# An antibody Fv against an Acidithiobacillus ACT domain

An aspartate in a target loop faces the antibody's heavy chain, within a site that also spans helices and strands. The target is an ACT domain-containing protein from Acidithiobacillus.

Target sequence: MDSLDCDALPEQIITLIVRDEPGTLFLISSVFSNRGISMRSIHLHEEPVLRHGLSCTRLVIRFFGEDGRKKIISRLLSRLDCVIESSVSG

Starting Fv: VH: QVQLVQSGAEVKKPGSSVKVSCKASGGTFNTFAVSWVRQAPGQGLEWMGRIYPLISMANYAQKFQGRVTITADKSTSTAYMELSSLRSEDTAVYYCARGEKDEETGIYTGGLVVWGQGTAVTVSS VL: DIQMTQSPSSLSASVGDRVTITCRASQSIYKGLSWYQQKPGKAPKLLIYAASSLQSGVPSRFSGSGSGTDFTLTITSLQPEDFATYYCQQVDKFPYTFGQGTKVEIK

Modelled complex:
């Protein structure tokens, strides 16, 4: 039996710095929904982060998918005006 | 470079409604909020509300809640602002405006970089 | 809503003068403040974002400073094209309110 024939999809992590304003989470969720991707978790950090003089929030999102999918999602998220920074680890 | 072009001037009676259009060209439409700002003659700027076209979600300043409706048509890259139950104090120039991300740095600061030319609305009896 | 108060309401100045305009927020907005220039019959033009950052294409004689509640726009050598009305706007907390404006007129 060769176990190398089957791999589970890796867990991907995207970290965002976002504006703390009405609709931010809805906008971000829509990017995942439009691509048919279920998020495993969303963690919103309580501690505010200042970026470019704005009060922002750190958001950590986990989902299953290949590295290529993470790259596409990160690019789409970075086009939203509510996303100040996006981190693509790896 | 995105450009915003608004519909032409309007003269309205009190109690009626006005709907101003704002067409975007030359850039991304869906992922940036479009804001509406008005200016009465000789007065300052007043922020009214905004729409996120991607999800068709609008938010309004409390003063305009119940009288303003902001919408967007993604297929034509056009935002609309409708103000109902018009009064003489609604006489103003109405602007649409939005921010931009710097193409080199990707930084967005919330400033309104791109403005439409304005739409004069006169409400008179 | 955050109230934005500008001072002065108007001022007269000559070409070459140093002009200072202040803006005060009713609560802290950190550095979430923009400055706009508006000439008669024209849409506003963004000058400064994030309290002190110069927008692309804006002359370096314009500068902004401040954080928290007190902010300043400075024009270090007023030019003929700088006679206009200037507005601050806070962009930190919804709704994104403007100051009432400061008119800069030729003396």

All structures here are computed, as is every verdict on whether binding rises, falls or holds. Numbering is sequential along each chain, and each design is compared with the incumbent, the best so far.

## Heavy-chain L54->I

Problem: Heavy-chain L54 in CDR-H2 packs against target L27. How does its isomer fare?

Solution: The mutation is predicted to be neutral and is not kept. Isoleucine only grazes L27, so close packing here seems dispensable.

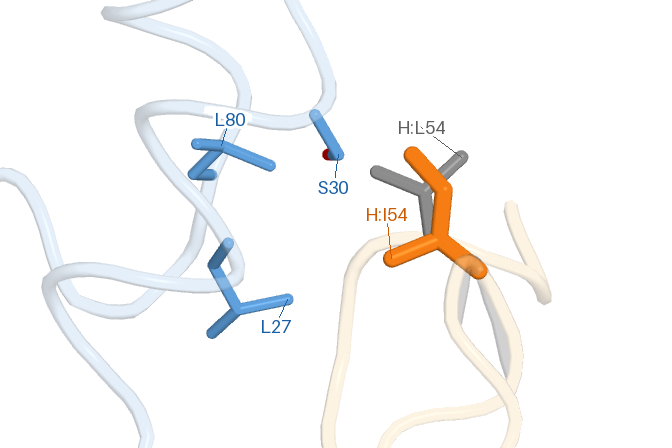
Heavy-chain L54->I near target L27, S30 and L80, with the old side chain gray, the new orange and the target blue. The close-ups each come from a single predicted structure, whose polar contacts are dashed; the discussion ignores those that don't recur across predictions.

## Light-chain K31->L

Problem: Light-chain K31 in CDR-L1 rests on target G53, and their backbones hydrogen-bond. Does the charge matter?

Solution: The design ranks about the same, and the incumbent stays. Leucine keeps these contacts, which apparently need no charge.

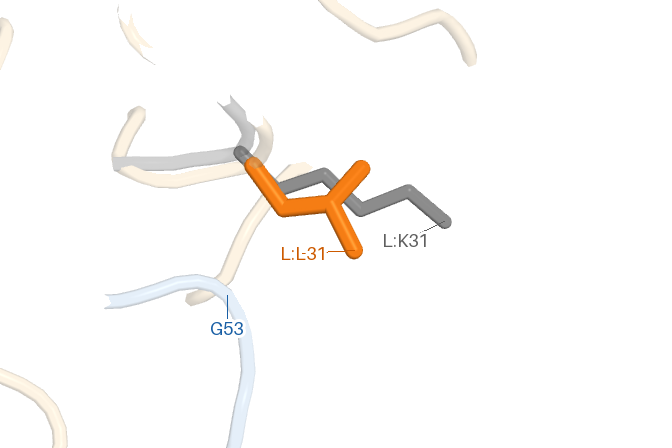
Light-chain K31->L beside target G53.

## Light-chain F94->D

Problem: Light-chain F94 in CDR-L3 lies against target P22. What does aspartate do?

Solution: It is predicted to impair binding. No reliable pose emerges, but aromatic rings suit proline, and a carboxylate is probably a poor substitute.

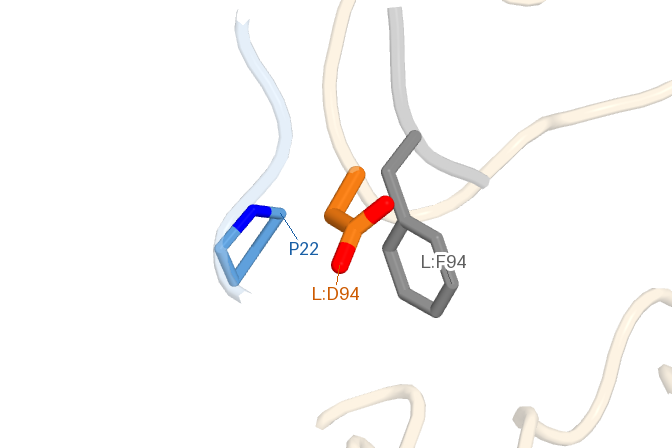
Light-chain F94->D beside target P22.

## Light-chain A50->D

Problem: Light-chain A50 in CDR-L2 brushes target H52. How does an acid compare?

Solution: The design ranks worse, and its pose is uncertain. Partly burying a charge may be the cost.

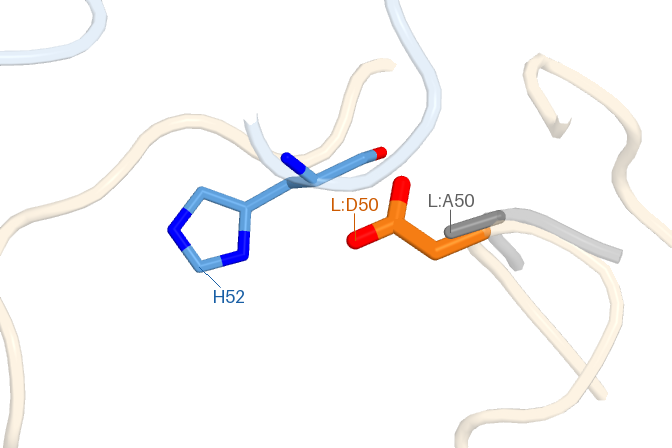
Light-chain A50->D beside target H52.

## Light-chain G32->L

Problem: The backbone of light-chain G32 hydrogen-bonds to that of target G53. What follows from adding a side chain?

Solution: Leucine is predicted to be deleterious. The model settles on no pose; crowding where the backbones meet is a plausible cause.

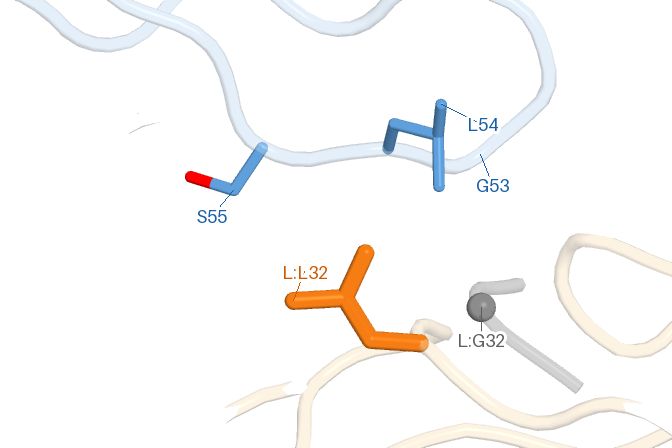
Light-chain G32->L near target G53, L54 and S55.

## Heavy-chain M57->Q + G106->P

Problem: Heavy-chain M57 packs on target G23, while G106 in CDR-H3 skims target I84. How does the pair of mutations fare?

Solution: The design is predicted to bind better and becomes the incumbent. Q57 lightly touches target P22, G23 and F26, and P106 has no lasting contact. Heavy-chain T109 gains packing on target L54, while light-chain G32 loses its hydrogen bond. Proline may stiffen the loop, but neither mutation is tested alone.

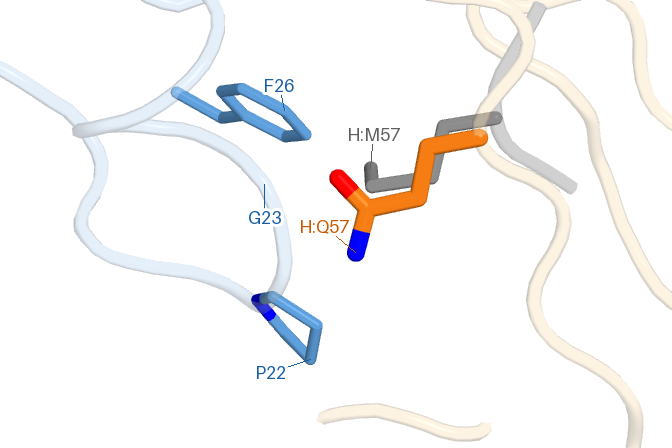
Heavy-chain M57->Q near target P22, G23 and F26.

## Heavy-chain A33->S

Problem: Heavy-chain A33 in CDR-H1 hydrogen-bonds to target D81 through its backbone. What does a hydroxyl change?

Solution: Serine is predicted to improve binding and is carried forward. It keeps the backbone bond and adds a side-chain bond to D81, the likely source of the gain. Heavy-chain T31 also gains packing on target R79.

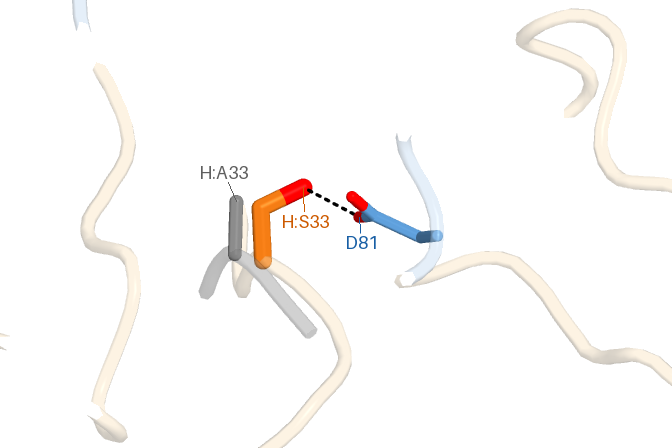
Heavy-chain A33->S beside target D81.

## Heavy-chain I55->R

Problem: Heavy-chain I55 packs on target F26 and L27, in a helix. How does arginine compare?

Solution: The design ranks far worse and has no dependable pose. A charged group probably suits this hydrophobic patch poorly.

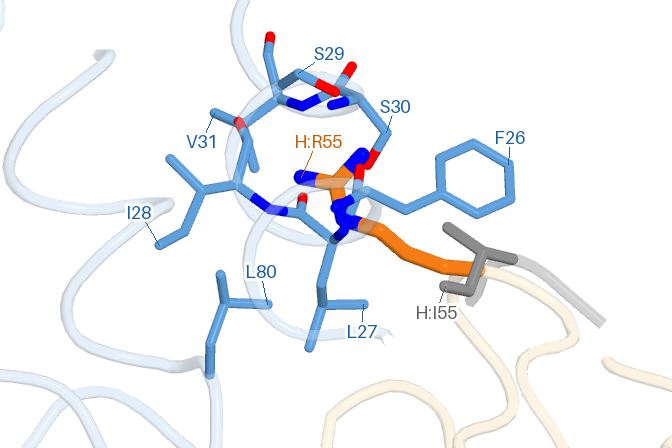
Heavy-chain I55->R laid onto the incumbent's pose, near target F26, L27 and S30.

## Heavy-chain T31->K

Problem: Heavy-chain T31 packs on target R79 and L80 and hydrogen-bonds to the backbones of R79 and D81. What does lysine do?

Solution: It is predicted to bind worse. The packing survives, but the hydrogen bonds vanish and the new positive charge sits close to R79, probably repelling it.

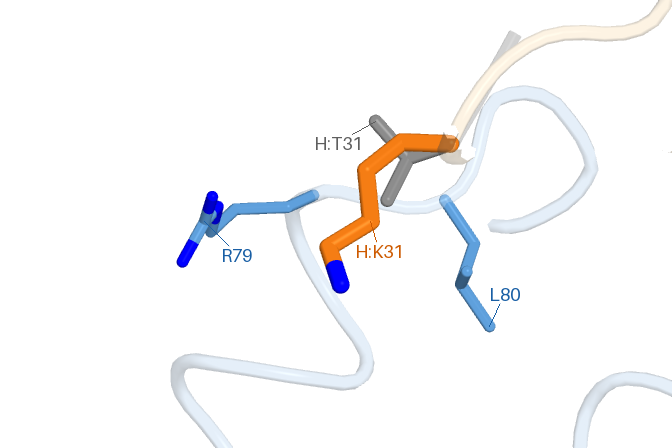
Heavy-chain T31->K beside target R79 and L80.

## Heavy-chain S33->N + light-chain I29->L

Problem: Heavy-chain S33 hydrogen-bonds to target D81, and light-chain I29 has no stable target contact. What happens when both change?

Solution: Predicted binding is far worse, with no trustworthy pose. Asparagine may be too large beside D81, or leucine may disturb CDR-L1; the effects cannot be separated.

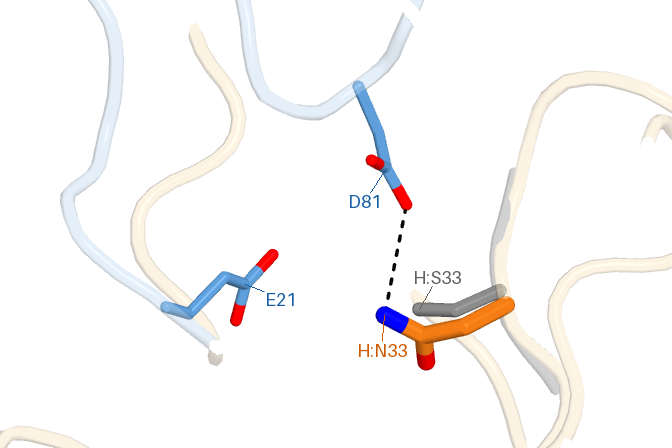
Heavy-chain S33->N near target E21 and D81.

## Heavy-chain I55->K

Problem: Heavy-chain I55 still covers target F26 and L27. Does lysine behave differently from arginine?

Solution: It too is predicted to be strongly deleterious, again without a clear pose. Both results suggest that this patch favors a nonpolar partner.

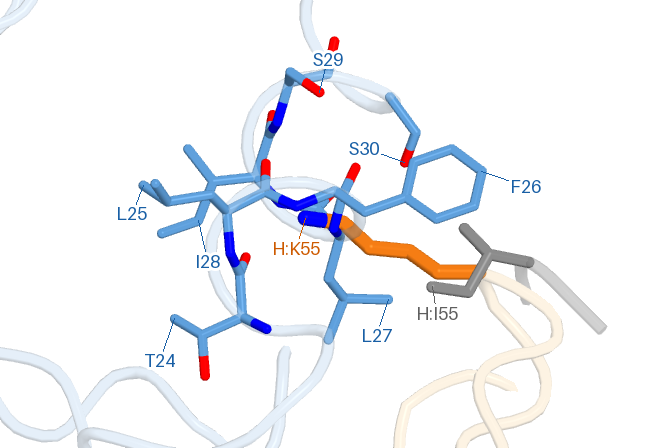
Heavy-chain I55->K laid onto the incumbent's pose, near target F26, L27 and S30.

## Heavy-chain Y52->Q

Problem: Heavy-chain Y52 hydrogen-bonds to target E21 and D81 and packs on L27 and D81. How does glutamine fare?

Solution: The design ranks better and becomes the incumbent. Q52 retains only the L27 packing, so the contacts do not explain the gain.

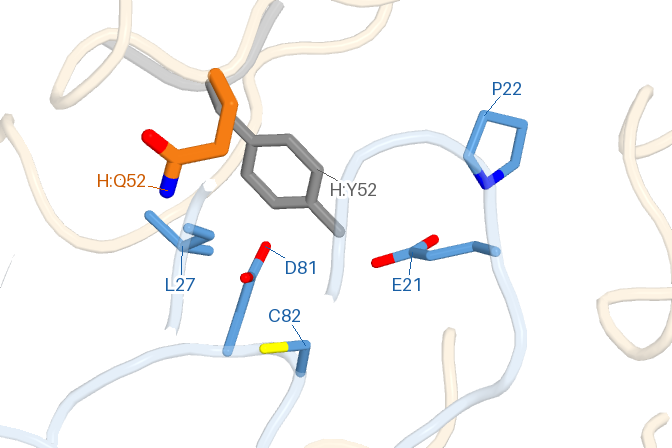
Heavy-chain Y52->Q near target E21, L27 and D81.

## Heavy-chain G110->F

Problem: Heavy-chain G110 in CDR-H3 just reaches target R19. What does a ring do here?

Solution: The mutation is predicted to impair binding and is dropped. F110 packs on target R19, L54 and I84, but heavy-chain T109 loses its packing on target L54. The loop may accommodate the ring only with strain.

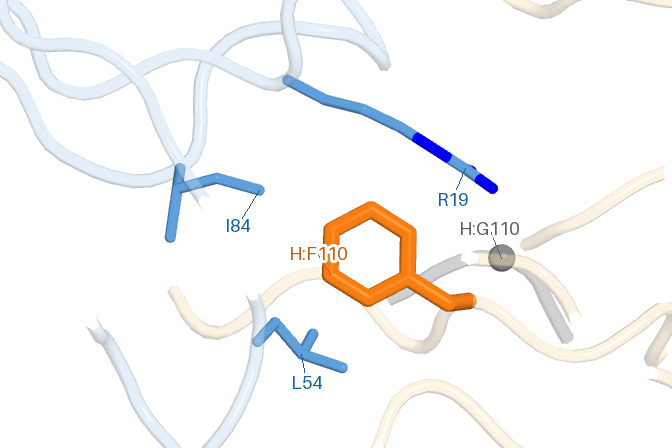
Heavy-chain G110->F near target R19, L54 and I84.

## Heavy-chain E100->D + G110->F + G111->A

Problem: Heavy-chain G110 grazes target R19, while E100 and G111 make no persistent target contact. How do these mutations fare together?

Solution: The combination is predicted to be beneficial and becomes the incumbent. F110 packs on target R19, L54, C56 and I84. Heavy-chain P106 now packs on target I84 and I107 on target L54. Heavy-chain T109 trades its packing on target L54 for a hydrogen bond to the D81 backbone, and Y108 loses its packing on D81.

Since F110 alone ranks worse, D100, A111 or both make the difference. Neither holds the target, so they probably reshape the loop.

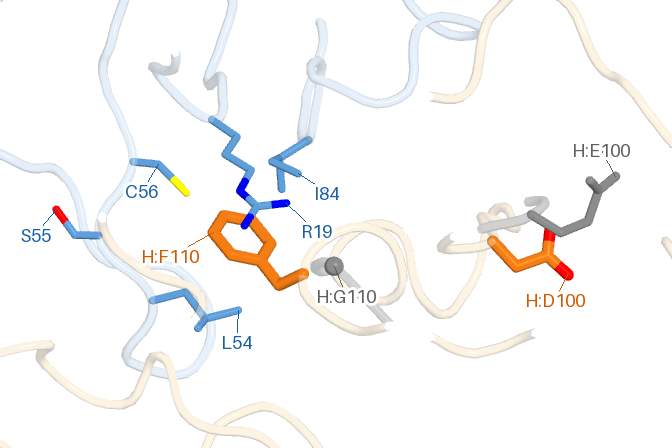
Heavy-chain G110->F and E100->D, with target R19, L54, C56 and I84.

## Light-chain F94->V

Problem: Light-chain F94 packs on target P22. How does a smaller hydrophobic residue compare?

Solution: The design is predicted to bind far worse. Valine leaves P22 and only brushes target E21. Heavy-chain F110 loses target C56, though I55 gains target G23. Together with the aspartate result, this suggests that the ring itself matters.

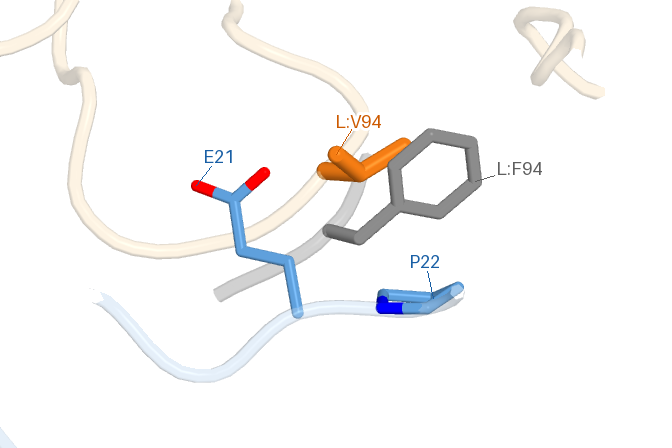
Light-chain F94->V near target E21 and P22.

## Heavy-chain F32->Q + heavy-chain F110->L + light-chain F94->L

Problem: Heavy-chain F32 packs on target D81, heavy-chain F110 on target R19, L54, C56 and I84, and light-chain F94 on target P22. What follows from replacing these rings?

Solution: The design ranks far worse. Q32 hydrogen-bonds to the target R79 backbone, L110 keeps only R19, and L94 shifts to E21. Light-chain D92 gains a salt bridge with target R19, but heavy-chain R50 loses its bond to P22. Lost aromatic packing is a likely cause, though no single mutation can be blamed.

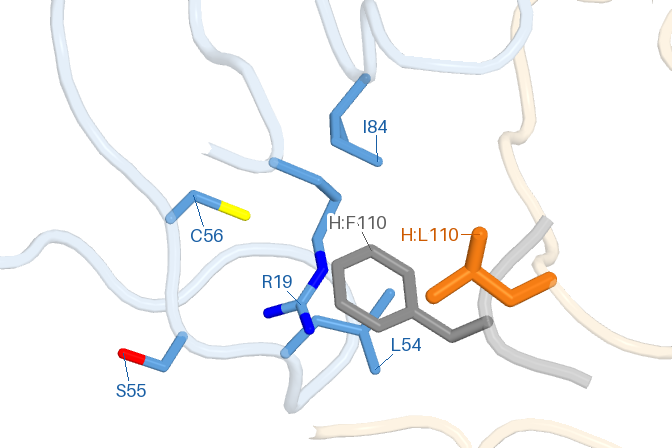
Heavy-chain F110->L near target R19, L54, C56 and I84.

## Heavy-chain R50->K + heavy-chain Q57->S + light-chain Y96->H

Problem: Heavy-chain R50 forms a salt bridge with target E21 and hydrogen-bonds to the P22 backbone. Heavy-chain Q57 skims target P22 and G23, and light-chain Y96 packs on target R19 and hydrogen-bonds to E21. How does this set fare?

Solution: It is predicted to bind worse, so the incumbent stays. K50 keeps the arginine's contacts, S57 packs on target F26, and H96 holds E21 but loses R19. CDR-H3 contacts also shift, with P106, I107 and T109 giving up those gained earlier. These losses may contribute, but the mutations' shares are unknown.

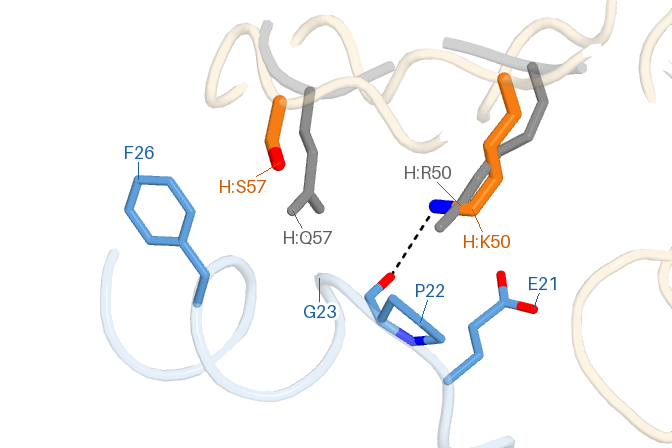
Heavy-chain R50->K and Q57->S near target E21, P22, G23 and F26.

## The best design

The best design carries heavy-chain A33->S + Y52->Q + M57->Q + E100->D + G106->P + G110->F + G111->A, with the light chain unchanged. It is predicted to bind far better than the start, and its modelled interface is confident.

Final Fv: VH: QVQLVQSGAEVKKPGSSVKVSCKASGGTFNTFSVSWVRQAPGQGLEWMGRIQPLISQANYAQKFQGRVTITADKSTSTAYMELSSLRSEDTAVYYCARGDKDEETPIYTFALVVWGQGTAVTVSS VL: DIQMTQSPSSLSASVGDRVTITCRASQSIYKGLSWYQQKPGKAPKLLIYAASSLQSGVPSRFSGSGSGTDFTLTITSLQPEDFATYYCQQVDKFPYTFGQGTKVEIK

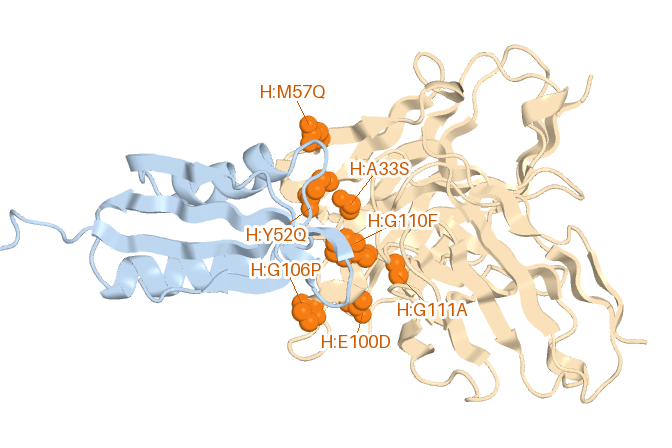
The whole final complex, with the target pale blue, the binder pale orange and side chains that differ from the start as orange spheres.

## What this target wants

Around target S78 to V83, the predictions favor hydrogen bonds from heavy-chain T31, S33, K101 and T109. Position 33 favors a small polar residue, although the final model shows only its backbone bond to D81. Target E21 pairs with a positive charge at heavy-chain R50 and a hydrogen-bond donor at light-chain Y96.

Hydrophobic packing supplies much of the rest. The predictions favor nonpolar heavy-chain I55 on target F26 and L27, and aromatic light-chain F94 on target P22. Heavy-chain F110 against target R19, L54, C56 and I84 is favored only with its accompanying loop mutations. Heavy-chain 52 does better with glutamine than tyrosine, while heavy-chain 54 and light-chain 31 tolerate the substitutions tried.

The predictions disfavor positive charge at heavy-chain 31 and 55, aspartate at light-chain 50, bulk at light-chain 32, and loss of the ring at light-chain 94.